# Nanobody variants against lipoprotein LppJ

The target is lipoprotein LppJ from Mycobacteriaceae.

Target sequence: MTSAPPPPPGWELEPLIPTSQQQAQDTVIGYLTRTVEALPAGTRLDATRYRVGNGNRSCDDLPTGSDKPEMMFTDVRQVLLPEGADAAGVISEVGDIWRSWGWHVFERDDFPRPNQFGYGPDGYRLQIESSTPPGHPPTISGISPCFPGSVASDDVAVPTVIPST

Starting nanobody, numbered sequentially along the chain: EVQLVESGGGVVQPGGSLRLSCAASGFSISKAAMYWYRQAAGIERELIASINEGGRTKYVDSVKGRFTISRDNSENTMYLQMNSLRAEDTGLYYCAALYFDKRTYPIAEYWGQGTLVTVSS

The two are predicted to dock like this:
């Protein structure tokens, strides 16, 4: 189990707890969109492989006793690169993009694969890493803060591919 | 040490049935979304069915109504029941998992090695 390193001096976490499912989803998708828009033309983030694996997760490992546990929204995508792109180089570039936003960004040294973990001051998280099996594109994901289950919904659509055409 | 092992493939006549199994070890499928893919010769792998931790399923149109994905968390095994099989269902069938474990990191993807299904008269 590995936790994030402490944030740099002067960095402050002020979580923006989603007040609706739509807000959680729009914010995650917005960060993923902003990321891909800063990458080389032709790069796409494709959720097709993950289908029902995307969506809300319970924040509580022991959901008994709570009528509506807190949820977090997760969105996992393949990073489909233009021909000839270096997957490890793209991962480092994504980390630099997130640092340029003022996010707390680190690479986990105990991982055997290239990776970047980004923590937003608003409590949102992004991660990217190379895939396992070899030859699969990198995997990027966005994760919302936990928000009340009373405002969660499973039927709010997100784009399958970012950017949309 | 993580493994996904498919079984249940074989040769069957059109209109027949097969049940595929995907046995997991090294992680609990209760914390994973599970997937079936198939690959016909000369074609990229295609996702055909998926099931999340809570049991919500989704199918591509070509198998909807004929195939049923299910999970048995106590046996740590996912299944694909394939009915009304057609020649175009011939291919190598892979299971995959997208595992969410906050102990290591939130996302890990695992793949099996495939089981062959041949539908021929």

All structures and binding outcomes here are computed predictions, not measurements.

## Round 1: K58->E

What does reversing the charge at binder position 58, in CDR2, do?

Result: The variant far outperforms the start in silico and becomes the working design. K58 puts a positive charge beside the target's R51, whereas glutamate forms a salt bridge with it and still packs against the target's V52. Turning repulsion into attraction probably explains the gain.

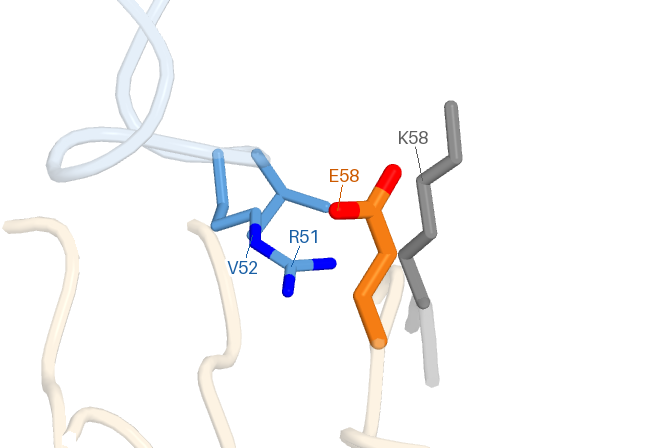
K58->E beside target R51 and V52, with the old side chain gray, the new one orange and target residues blue. These views use one predicted model apiece and draw its polar contacts as dashes; a bond that most other predictions lack is treated as absent in the text.

## Round 2: T57->S and F100->W

How does a smaller CDR2 side chain fare alongside a larger CDR3 ring?

Result: The prediction is about level with the working design, so neither swap is kept. Serine, like threonine, only grazes the target's V52, and tryptophan lies against the target's R57 as phenylalanine does.

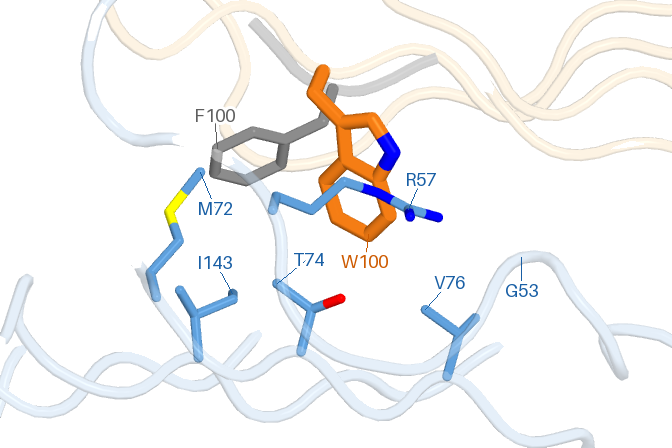
F100->W among target G53, R57, M72, T74, V76 and I143.

## Round 3: Y35->L

What happens when leucine replaces this CDR1 tyrosine?

Result: It comes out far behind in the prediction and is dropped. Y35 packs against the target's Y50 and hydrogen-bonds to its backbone. Leucine does neither, merely brushing the target's R49, and the binder's L98 loses contact with the target's V76. Both ring and hydroxyl may matter.

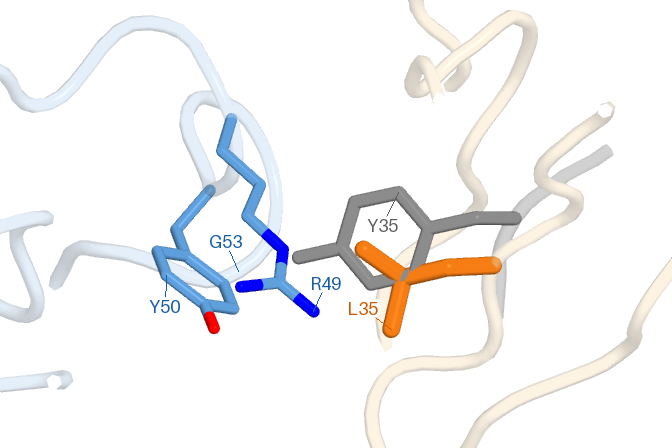
Y35->L near target R49, Y50 and G53.

## Round 4: R56->G and F100->L

What follows from removing a CDR2 side chain and making a CDR3 aromatic residue aliphatic?

Result: The pair underperforms in silico, and the working design stays. Glycine gives up most of arginine's packing against the target's V52, while leucine keeps the target's R57 and adds its M72. Hydrogen bonds to the target's R49 and R108 disappear elsewhere. The cost cannot be assigned to either swap alone.

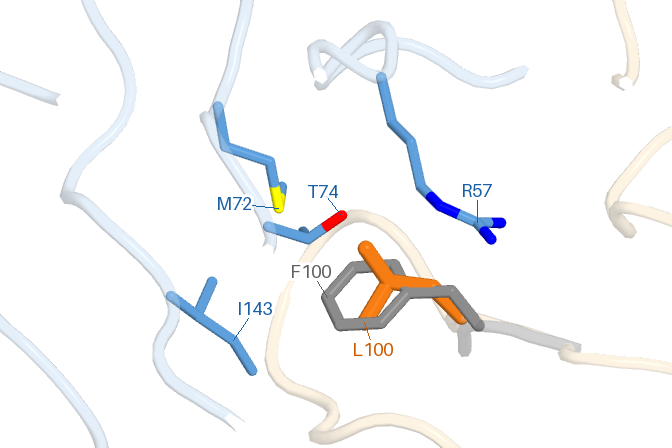
F100->L with target R57, M72, T74 and I143.

## Round 5: E53->I and K102->Y

How does the binder respond to losing a charge in each of CDR2 and CDR3?

Result: This variant comes out behind in the prediction and is set aside. Isoleucine cannot form E53's salt bridge to the target's R57. K102 lies along the target's C59, D60, D61 and M72, of which tyrosine retains only M72. Either loss could contribute.

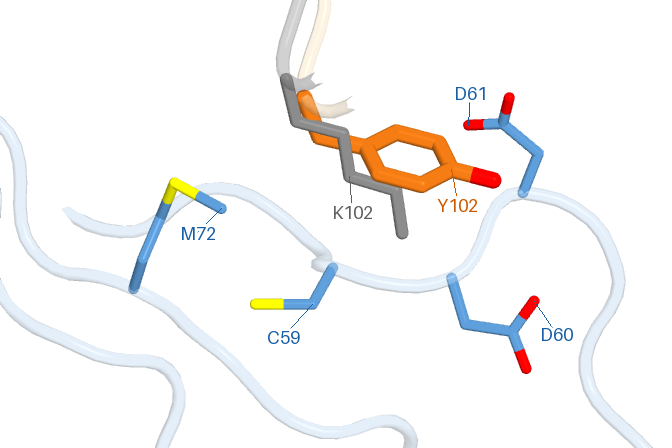
K102->Y beside target C59, D60, D61 and M72.

## Round 6: N52->G

What if this CDR2 asparagine becomes glycine?

Result: Glycine underperforms in silico, so N52 stays. Its packing against the target's V52 mostly vanishes, and the binder's Y35, L47 and L98 each lose a contact too. A more flexible loop may be unsettling its neighbours.

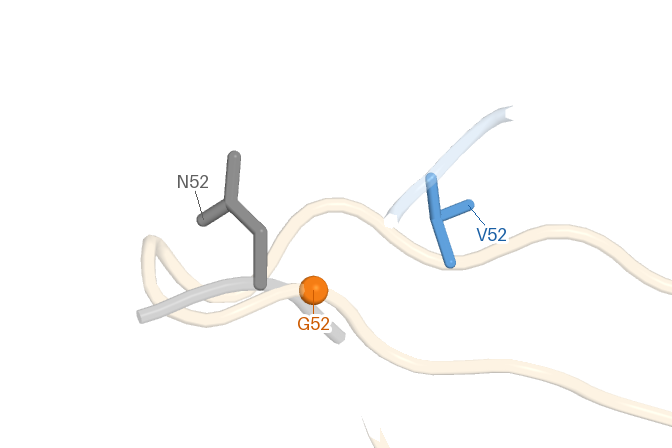
N52->G next to target V52.

## Round 7: A33->Y

What does a large ring do in place of this CDR1 alanine?

Result: The swap comes out far behind in the prediction and is discarded. Alanine just reaches the target's G53, while tyrosine presses against the target's V52, G53 and R57. However, the target's Y50 loses its hydrogen bond with the binder's Y35 and its packing with the binder's E109. The bulk seems to displace more useful contacts.

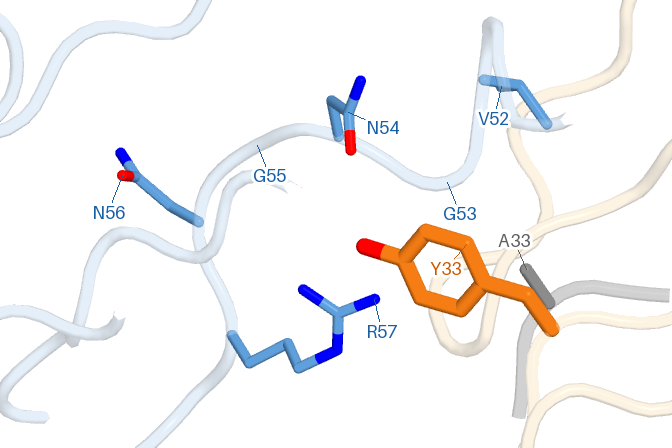
A33->Y along the target stretch from V52 to R57.

## Round 8: E53->R

How does a charge reversal play out at this CDR2 position?

Result: It underperforms by a wide margin in silico, and E53 remains. Glutamate forms a salt bridge with the target's R57, which arginine would plausibly repel. The variant cannot be placed reliably on the target, so its contacts are unknown.

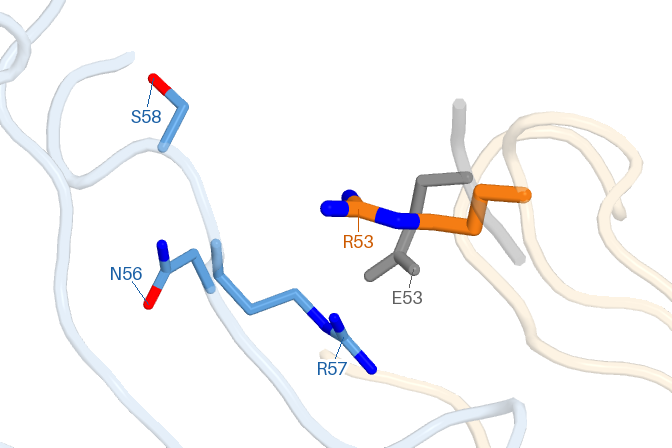
E53->R with target N56, R57 and S58.

## Round 9: I51->V

Does trimming one carbon from this CDR2 residue matter?

Result: The two designs are roughly tied in silico, and I51 is retained. Either side chain only skims the target's V52. Packing against the target's D60 and H136 drops away elsewhere at no evident cost.

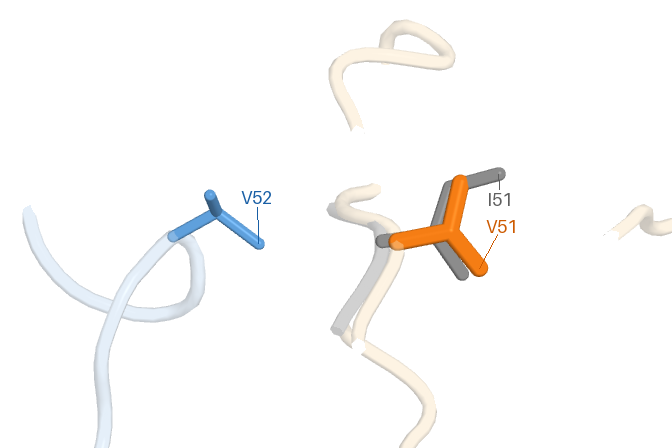
I51->V near target V52.

## Round 10: T57->S and L98->I

What comes of pairing conservative swaps in CDR2 and CDR3?

Result: The prediction hardly moves, leaving the working design as it is. Binder position 57 stays at the fringe of the target's V52. Isoleucine keeps L98's packing against the target's Y50 but not its V76, which suggests some tolerance in hydrophobic shape.

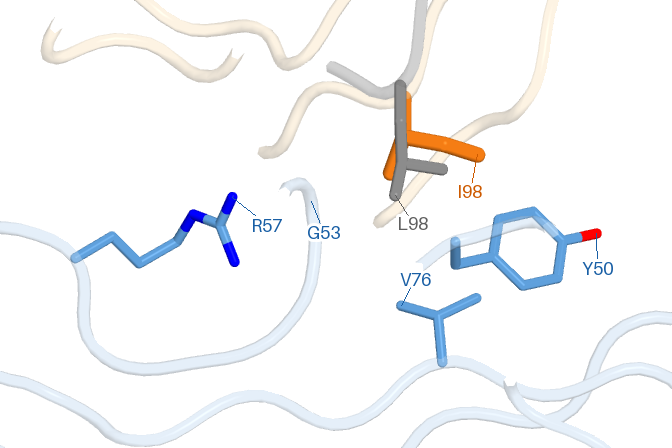
L98->I among target Y50, G53, R57 and V76.

## Round 11: R103->I and I107->D

What happens when CDR3 loses a positive charge and gains a negative one?

Result: Together the swaps underperform in silico and are dropped. R103 has no stable partner, and its replacement only brushes the target's T2. I107 packs against the target's V76 and I143 and makes a backbone hydrogen bond to its Q127. Aspartate instead sits loosely by the target's R108, F111 and E129. Lost hydrophobic packing is a likely cause, though this swap is not tested alone.

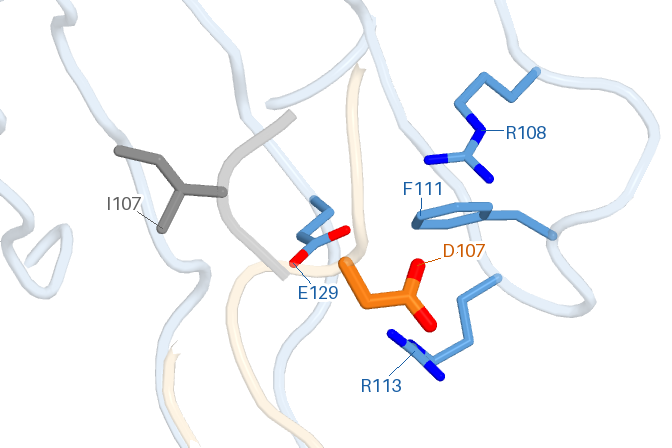
I107->D near target R108, F111, R113 and E129, with the old binder laid onto the new pose.

## Round 12: E58->W and A108->Y

How do added aromatic rings in CDR2 and CDR3 fare?

Result: The pair comes out ahead in the prediction, and both swaps enter the working design. Tryptophan gives up E58's salt bridge to the target's R51 and contact with its V52, packing against R51 instead, as aromatic rings often do with arginine. Tyrosine reaches the target's F111, whereas A108 has no lasting contact. The binder's N52 also gains a hydrogen bond to the target's V52 backbone. Neither swap can take sole credit.

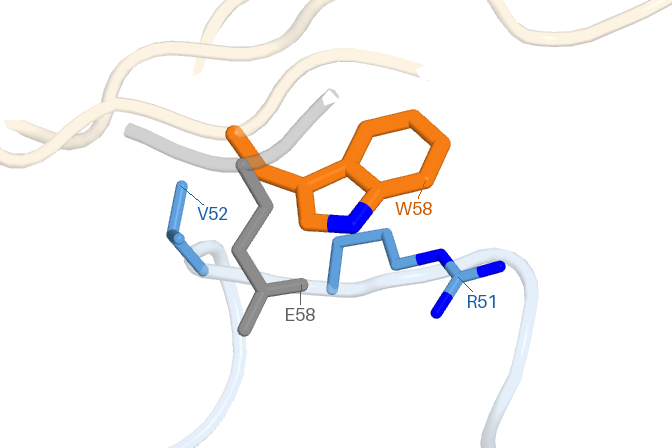
E58->W beside target R51 and V52.

## Round 13: K31->N

What does a shorter, neutral side chain do at this CDR1 position?

Result: Asparagine outperforms lysine in silico and is carried into the working design. K31 has no consistent target contact, while N31 hydrogen-bonds to the target's D61. The short amide may simply be better placed than the long, mobile lysine.

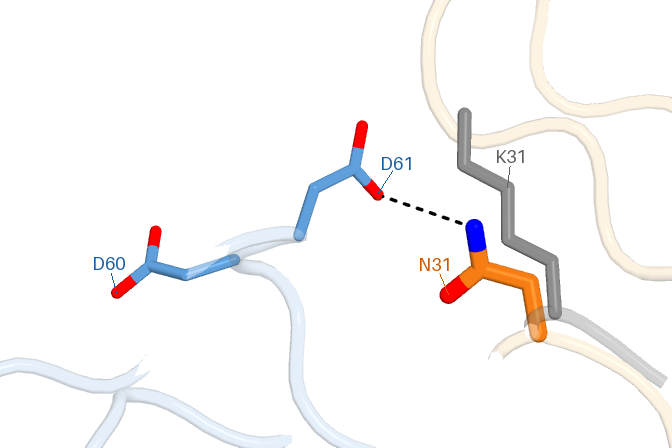
K31->N near target D60 and D61.

## Round 14: A33->E

What if the CDR1 alanine becomes acidic?

Result: The variant comes out far behind in the prediction, so A33 stays. Where alanine barely meets the target's G53, glutamate hydrogen-bonds to that backbone and forms a salt bridge with the target's R57. Yet the binder's Y35 and N52 lose their hydrogen bonds to the target backbone. As with tyrosine, a larger residue here appears to disturb the surrounding fit.

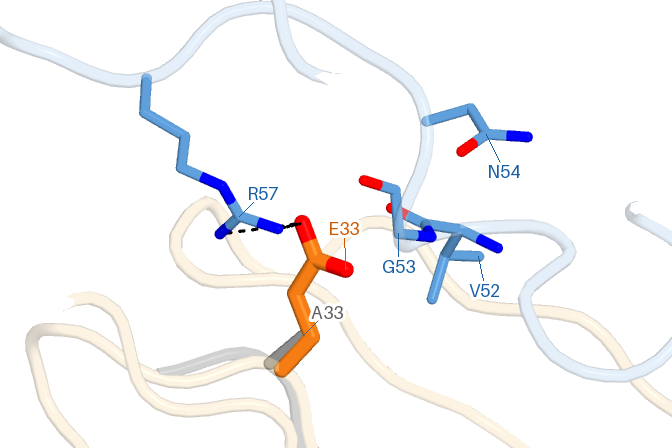
A33->E with target V52, G53, N54 and R57.

## Round 15: Y35->R and Y108->F

What is the effect of replacing a tyrosine in each of CDR1 and CDR3?

Result: This pair underperforms heavily in silico and is not kept. Arginine still packs against the target's Y50, but loses the hydrogen bond to its backbone and brings positive charge near the target's R49. Phenylalanine preserves the contact with the target's F111. Given round 3, binder position 35 is the likelier cause.

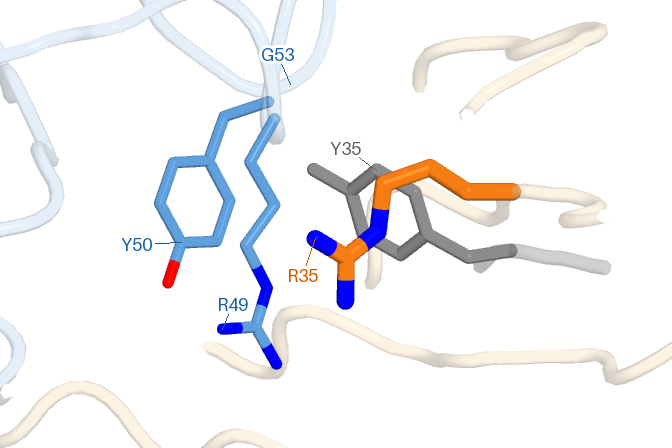
Y35->R beside target R49, Y50 and G53.

## Round 16: S50->R and Y105->V

How does a larger CDR2 residue combine with a smaller CDR3 one?

Result: The combination comes out far behind in the prediction and is discarded. S50 lightly touches the target's R51 and V52, and arginine makes only glancing contacts nearby. Valine keeps Y105's packing against the target's R125 and adds its I143. The binder shifts, and its N52 lets go of the target's V52. Crowding by arginine is plausible, but the swaps are not separated.

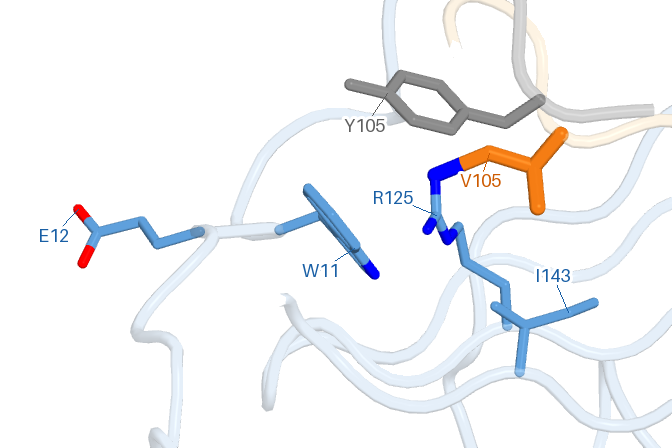
Y105->V among target W11, E12, R125 and I143.

## Round 17: E53->Q

What happens when this CDR2 glutamate becomes its neutral amide?

Result: Glutamine underperforms in silico, leaving E53 in place. The salt bridge to the target's R57 becomes a hydrogen bond. Since the two side chains are nearly the same shape, the charge itself probably matters.

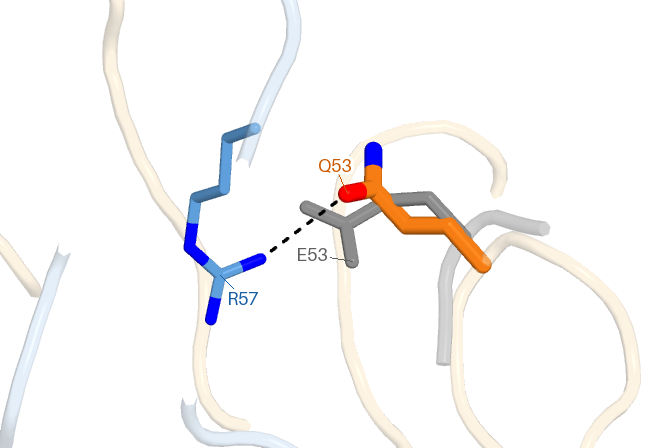
E53->Q facing target R57.

## Round 18: E53->F

How does an aromatic ring fare at the same position?

Result: Phenylalanine comes out far behind in the prediction and is not adopted. It rests against the target's N56 and R57, but that packing apparently cannot replace the salt bridge to R57.

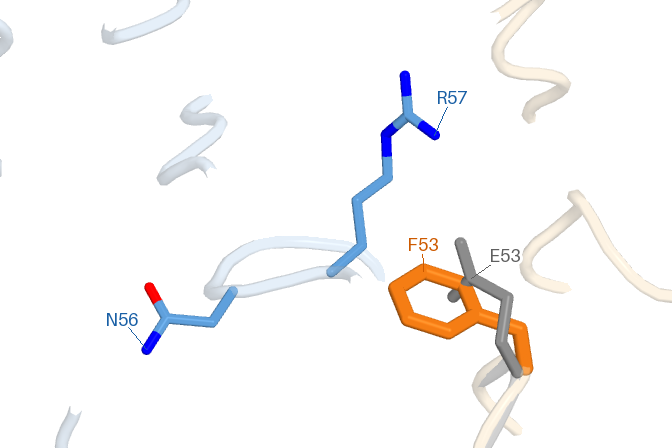
E53->F beside target N56 and R57.

## The final design: K31->N, K58->W and A108->Y

The best variant is the working design from round 13. It far outperforms the start in silico, and its interface is predicted with confidence.

Final sequence: EVQLVESGGGVVQPGGSLRLSCAASGFSISNAAMYWYRQAAGIERELIASINEGGRTWYVDSVKGRFTISRDNSENTMYLQMNSLRAEDTGLYYCAALYFDKRTYPIYEYWGQGTLVTVSS

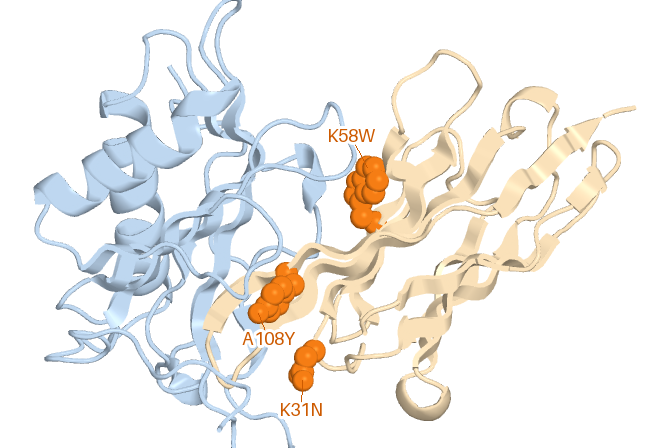
The whole final complex, with the target pale blue, the binder pale orange and side chains that differ from the start as orange spheres.

## What LppJ wants from a binder

The predictions favor a binder that complements the target's R49, R51 and R57. At binder position 53, they prefer glutamate, paired with the target's R57, to every alternative tried. Facing the target's R51, binder position 58 does better with glutamate than lysine, and the best design has tryptophan there together with Y108, which meets the target's F111. The binder's Y37 and E109 engage the target's R49, though neither is varied.

Along the target's Y50 to G53, the predictions favor the binder's Y35 and N52, which combine packing with hydrogen bonds to the target backbone, and a small alanine at binder position 33. Asparagine at binder position 31 adds a hydrogen bond to the target's D61. In CDR3, the hydrophobic L98, F100 and I107 cover the target's strands. Isoleucine at 98 and tryptophan at 100 appear tolerated, although all three positions are tested only in paired swaps.

The predictions disfavor positive charge facing the target's arginines, extra bulk at binder position 33 and glycine at 52. Less certainly, they also disfavor arginine at binder position 50 and aspartate at 107. Even a new salt bridge can accompany weaker predicted binding when the hydrogen bonds around it are lost.